Student: A phenylalanine is the lone aromatic residue at this site on the glycine cleavage system H protein from Nostoc sp. How does a nanobody fit around it?

Target: MSSFEYPQDLRYLDTHEYVRLDGEIATIGITEFAVDQLGDVVFLELPDIGDLLTKGDTFGSIESVKAVENLNAPITGTVVERNEILVESPEAVADDPYGEGWFLKVRVNDPDEVNDALTADEYRAEVEGE

Starting nanobody: QVQLQESGGGLVQPGSSLRLSCAASGFTFSDYIMHWVRQAPGKGPEWVSIIFPDPRGKNYATSVKGRFSISRDNPSKTLYLQMNSLRPEDSAVYYCARDILEPQPHRYLRVMDYRGQGTQVTVSS

Predicted structure:
């Protein structure tokens, strides 16, 4: 494996969360790189529908056989969808991190907040040591 | 003193079932996440399964999912692994381990605390 995918329509945190903004709805998950670093994912703790995410705060956790890591909010908003299939079978995140492996959908308070997050090129440089 | 004692292994044919046990003592068993890990000759340890203090929380390595079932009995301080449809590639020494979380900046590292000699499972036609 020589490289990972970094979709250009996403924005990224250096803690490996991504956000895809479509109108006022943001989809949040973790990158292919993060999934590779974690290894076998065994548990995913996510907020409930109706909960508020605040940009920069921890919104949940992800556990693998190697580590337990916090999940950090890339934007501020209210949870409107939660991927219950993934919560029940968290190892499935490895199959399609940018598609079926999404964690939450959030109605954003201010769409411009995503501009504070890294572009795909900036995130790639961060994780590949550039 | 923390002790873990594995038992229930054996020599079986492919397709057979075995039930492994892990007897725990010297710590509050019901507070700990527990694992099964296996090691074949010449290979590194391979994680098999995890179970949380609330035993409804459990998960498996992809290679065993659907065939193996982890369980625990907190009052008797015993961890179990039911192994069905055994294959030659399941042959290994099986260990139970306590989950120890070591704090790091912004995460916890998961460390397996092995105490027993393991139990040998050999699947051979």
């Amino acid at each position: 494996m020589s490289s990972f995918e970094y979709p250009q329509d996403l924005r990224y945190l250096d803690t490996h969360e991504y956000v895809r903004l479509d109108g006022e709805i943001a989809t949040i998950g973790i990158t292919e790189f993060a999934v590779d670093q974690l290894g076998d994912v065994v548990f995913l703790e996510l907020p409930d529908i109706g909960d508020l995410l605040t940009k920069g705060d921890t919104f949940g956790s992800i556990e693998s056989v190697k580590a337990v890591e916090n999940l950090n909010a890339p934007i501020t908003g209210t949870v409107v969808e939660r991927n219950e299939i993934l919560v029940e079978s968290p190892e499935a995140v490895a199959d399609d991190p940018y598609g079926e492996g999404w964690f939450l959908k959030v109605r954003v308070n201010d769409p411009d907040e995503v501009n504070d997050a890294l572009t795909a090129d900036e995130y790639r440089a961060e994780v590949e040591g550039e | 003193q923390v002790q873990l004692q594995e038992s229930g292994g054996g020599l079986v044919q492919p397709g057979s079932s075995l039930r492994l046990s892990c007897a725990a003592s010297g710590f509050t068993f019901s507070d700990y996440i527990m694992h099964w890990v296996r090691q074949a000759p010449g290979k590194g340890p391979e994680w098999v399964s995890i179970i949380f203090p609330d035993p409804r929380g459990k998960n498996y390595a992809t290679s065993v999912k659907g065939r193996f079932s982890i369980s625990r009995d907190n009052p008797s301080k015993t961890l179990y692994l039911q192994m069905n449809s055994l294959r030659p590639e399941d042959s290994a020494v099986y260990y139970c381990a306590r989950d120890i979380l070591e704090p790091q900046p912004h995460r916890y590292l998961r460390v397996m605390d092995y105490r027993g000699q393991g139990t040998q499972v050999t699947v051979s036609s």

Tutor: None of these binders has been made or assayed, so structures and outcomes alike are predictions. Numbering is sequential along each chain, without an antibody scheme.

That phenylalanine is the target's F43, and the binder's F52, in CDR2, rests against it and target E63. The binder's W47, I50 and N59 gather around target V42, while its framework K65 pairs with target E91. In CDR3, L101, R107, Y108 and R110 cover the target stretch from E63 to E69. Each variant builds on the best design so far, the parent sequence.

Student: What does G57R/E102I/R107Y do?

Tutor: It is predicted to boost binding and becomes the parent sequence. In CDR2, R57 reaches target F43, where glycine had no lasting contact. Y107 trades a salt bridge with target E69 for packing against A67 and E69, while position 102 makes no steady contact either way. The added packing may explain the gain, though no substitution is isolated.

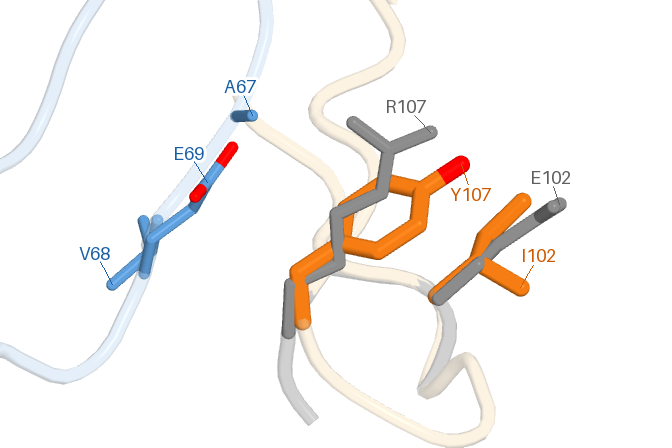
R107Y and E102I with target A67, V68 and E69, showing old side chains in gray, new ones in orange and target residues in blue. Only one of the repeated predictions is pictured each time, with dashes for its possible hydrogen bonds; the text follows the consensus of the predictions, so the two can differ.

Student: And Y108Q/R110A?

Tutor: Binding is predicted to diminish sharply, and no reliable pose emerges. In the parent sequence, R110 forms a salt bridge with target E63, hydrogen-bonds to the S64 backbone, lies against V65 and K66, and pairs backbones with K66. Alanine lacks that reach and charge. Y108, whose backbone bonds to target V68, also changes, so either loss could matter.

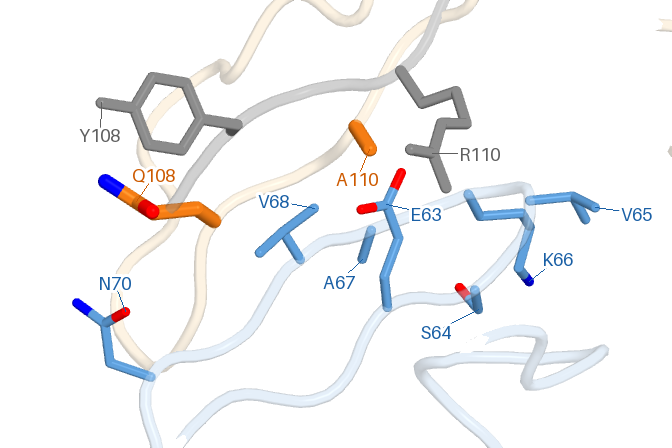
R110A and Y108Q with target E63 through V68.

Student: What about I50W/Y107N/Y108V?

Tutor: This variant is predicted to diminish binding greatly. Its placement is uncertain, so the old contacts are the only guide. Tryptophan may be too bulky where I50 meets target V42, and CDR3 loses both tyrosines along target A67 to E69.

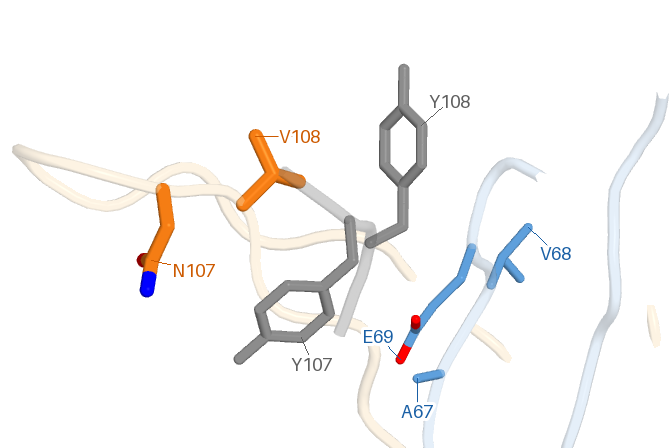
Y108V and Y107N laid onto the parent pose, with target A67, V68 and E69.

Student: How does Y108K/R110Y/M112I fare?

Tutor: Predicted binding diminishes steeply, with no dependable pose. Binder M112 only grazes target V65, so suspicion falls more on the other substitutions. Tyrosine cannot replace R110's salt bridge to target E63, and lysine brings charge to a position beside the nonpolar target V68.

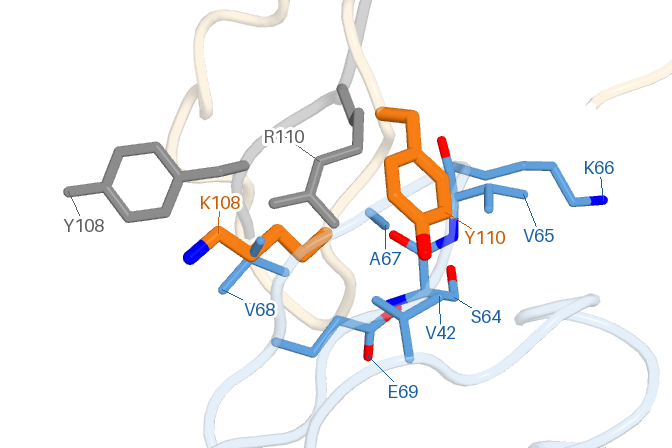
R110Y and Y108K laid onto the parent pose, with target V42 and S64 through E69.

Student: Suppose the substitutions are Y107D/L109V?

Tutor: They are predicted to diminish binding. D107 still touches target E69 but loses A67, and it sets one carboxylate near another, which probably causes repulsion. Binder position 109 just brushes target K66 with either side chain.

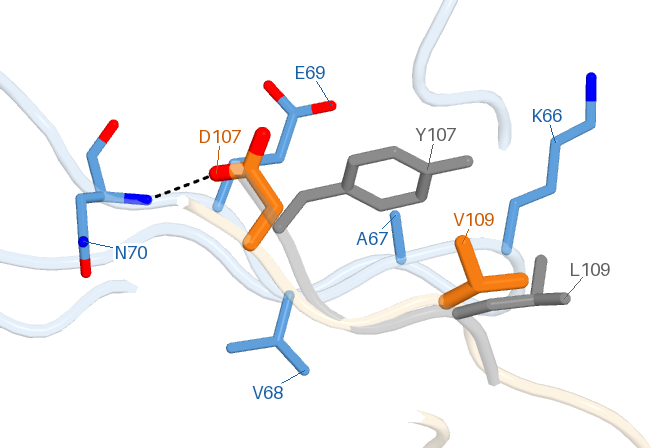
Y107D and L109V with target K66 through N70.

Student: What happens with I50F/L101F/Y107L?

Tutor: The prediction is greatly diminished binding, without a trustworthy pose. Binder I50 and L101 sit against target V42 and V68, respectively, and rigid rings may crowd those contacts. Leucine also removes the ring lying on target A67 and E69.

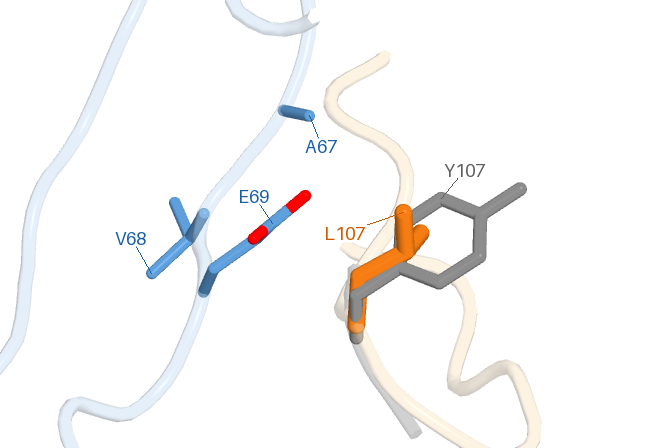
Y107L with target A67, V68 and E69.

Student: And I50L/R57Y/L109I?

Tutor: This combination is predicted to diminish binding. Each position keeps its target partner: 50 meets V42, 57 meets F43, and 109 skims K66. Elsewhere, binder Y107 loses contact with target A67. That suggests a subtle shift in fit, but the contacts do not identify the cause.

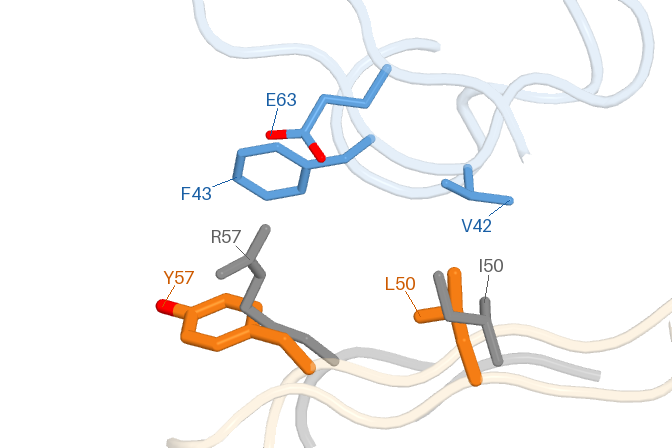
R57Y and I50L with target V42, F43 and E63.

Student: What comes of N59D/Y107P/R110P?

Tutor: It is predicted to diminish binding severely, and the binder cannot be placed reliably. Prolines restrict the loop and remove backbone NH groups, besides erasing the Y107 and R110 side chains. N59 hydrogen-bonds to target E91, which aspartate would probably repel.

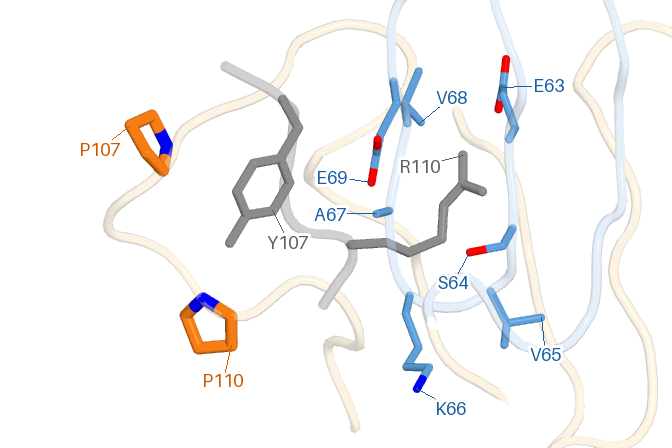
R110P and Y107P laid onto the parent pose, with target E63 through E69.

Student: How about R57I/Y108F?

Tutor: The pair is predicted to boost binding, and both substitutions enter the parent sequence. I57 keeps the contact with target F43, and F108 keeps the backbone hydrogen bond with target V68. Less polar side chains may suit these nonpolar partners, but the unchanged contacts leave the gain unexplained.

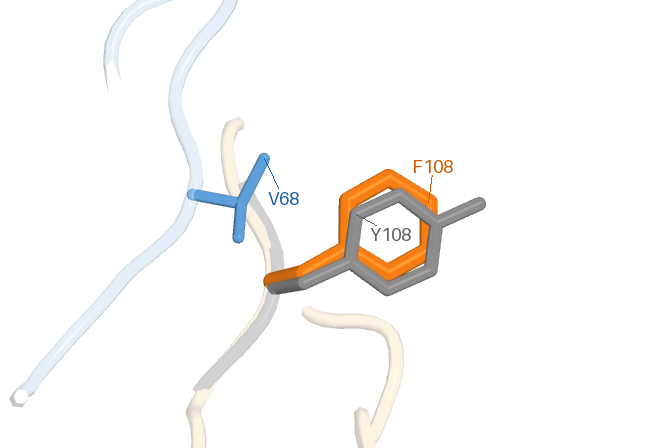
Y108F with target V68.

Student: From there, what does I57W/M112E do?

Tutor: Binding is predicted to diminish. W57 still lies against target F43, and binder W47 gains contact with target D40, but position 112 loses its faint touch on target V65. Glutamate may be poorly accommodated, or tryptophan too large; the contacts do not settle it.

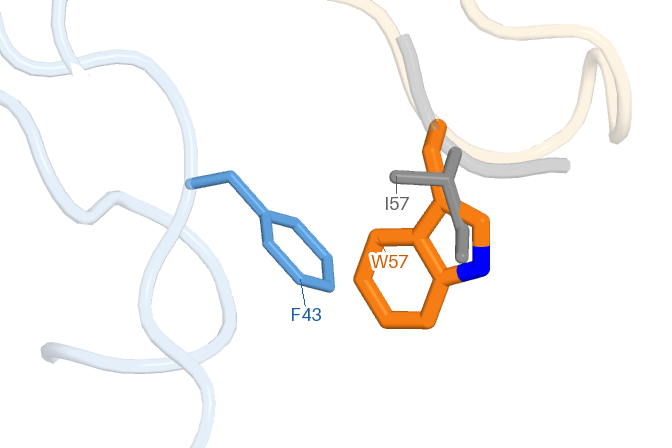
I57W with target F43.

Student: And I57L/N59F/R110G?

Tutor: Together they are predicted to diminish binding drastically, leaving no credible pose. Glycine strips away R110's side-chain contacts along target E63 to K66. Phenylalanine cannot make N59's hydrogen bonds to target E91 and the V42 backbone. I57L, beside target F43, is chemically the mildest change.

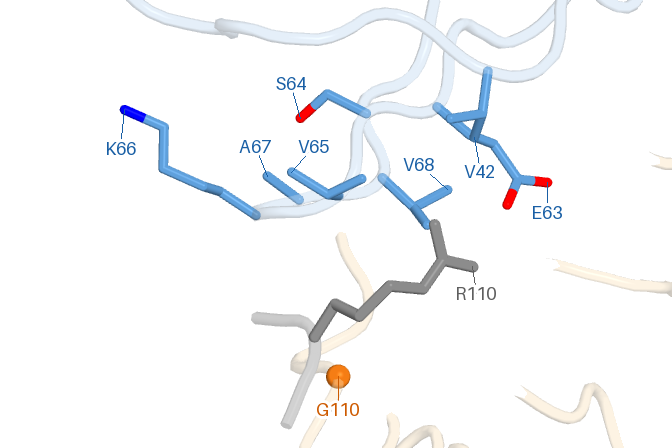
R110G laid onto the parent pose, with target V42 and E63 through V68.

Student: What is the result for L101F/F108G?

Tutor: Predicted binding is much diminished, and the pose is unresolved. Both binder positions meet target V68, L101 by packing and F108 through its backbone. Glycine can still form a backbone hydrogen bond, but its flexibility may loosen the loop, while F101 may crowd the valine.

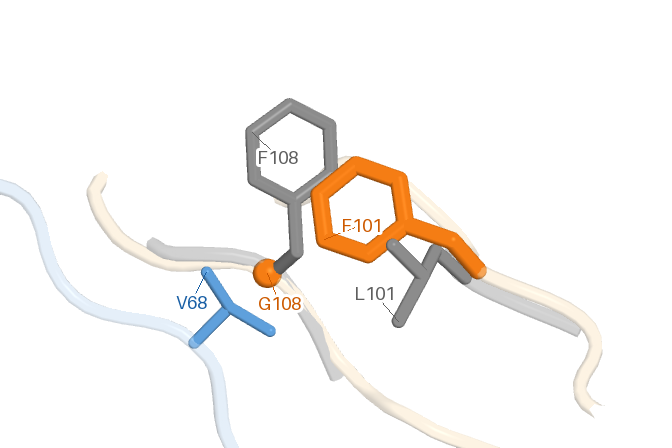
F108G and L101F with target V68.

Student: What about F52T/R110S?

Tutor: This variant is predicted to diminish binding strongly, with no convincing placement. It removes the binder's ring from target F43 and E63, along with the arginine that pairs with E63. Serine is short and neutral, so it probably cannot stand in for R110.

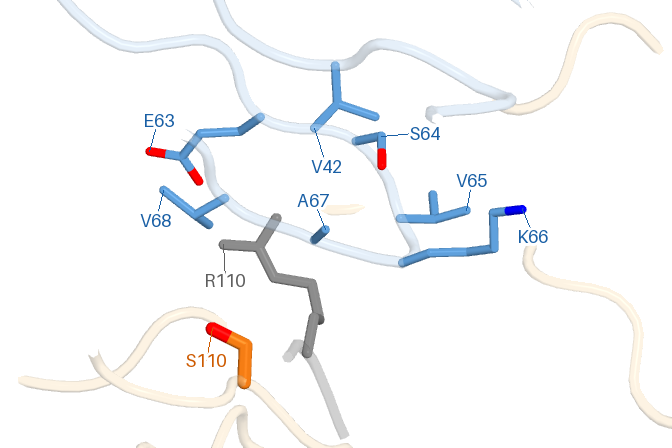
R110S laid onto the parent pose, with target V42 and E63 through V68.

Student: And I57A/N59F?

Tutor: Binding is predicted to diminish by a wide margin, and no pose is reliable. Alanine offers target F43 less surface than isoleucine, and F59 cannot hydrogen-bond through its side chain to target E91 or the V42 backbone. CDR3 is unchanged here, which suggests it cannot carry the interface alone.

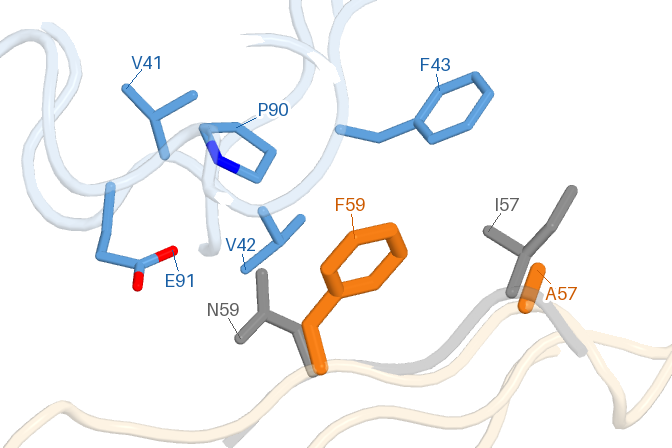
N59F and I57A with target V42, F43 and E91.

Student: How does F52A/I57R turn out?

Tutor: It is predicted to boost binding, and both substitutions are kept. A52 gives up the contacts with target F43 and E63, but R57 lies against F43 and forms salt bridges with target E45 and E63. Binder I50 now reaches F43 too. Earlier, alongside F52, R57 made neither salt bridge, so removing the ring plausibly opens a path to the glutamates.

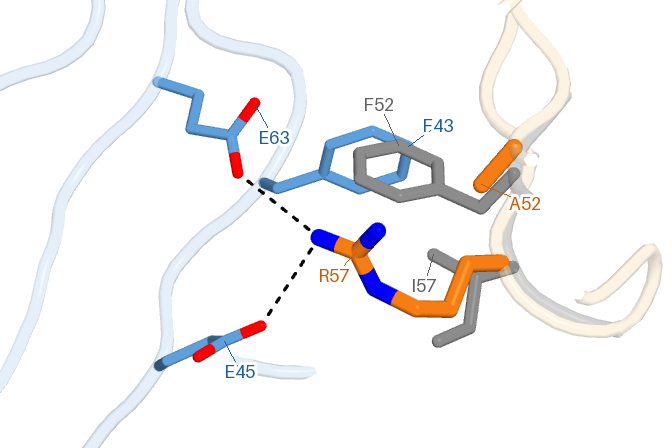
I57R and F52A with target F43, E45 and E63.

Student: Which design is best overall?

Tutor: That one, which carries F52A/G57R/E102I/R107Y/Y108F relative to the start. These substitutions together are predicted to boost binding greatly, although confidence in the modelled interface is moderate.

Final nanobody: QVQLQESGGGLVQPGSSLRLSCAASGFTFSDYIMHWVRQAPGKGPEWVSIIAPDPRRKNYATSVKGRFSISRDNPSKTLYLQMNSLRPEDSAVYYCARDILIPQPHYFLRVMDYRGQGTQVTVSS

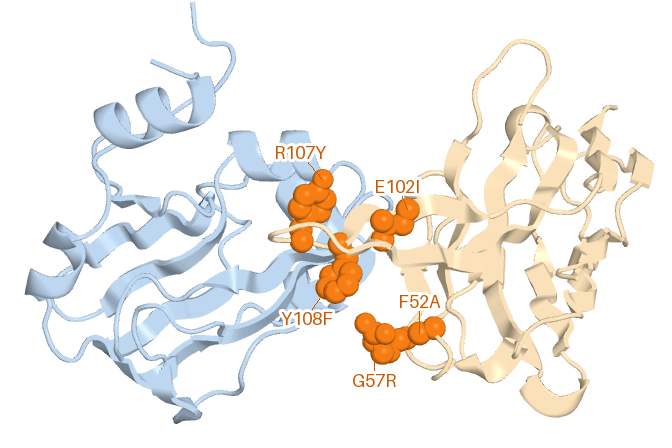
The whole final complex, with the target pale blue, the binder pale orange and side chains that differ from the start as orange spheres.

Student: So what does this target want from a binder?

Tutor: The predictions favor nonpolar cover for its valines and phenylalanine, with positive charges reaching its glutamates. Binder W47 and I50 cover target V42, and L101 covers V68. R110 pairs with target E63 and follows the chain to K66, while R57, accompanied by a small residue at 52, spans target F43, E45 and E63. The binder's N59 amide and K65 charge suit target E91. Aromatic residues are favored at binder 107, for packing on target A67 and E69, and at 108, whose backbone bonds to target V68.

They argue against replacing R110, putting rings at binder 50, 59 or 101, removing the ring at 108, or placing acids near target E69 and E91. Each warning comes from combined substitutions, so the part played by any single position remains an inference.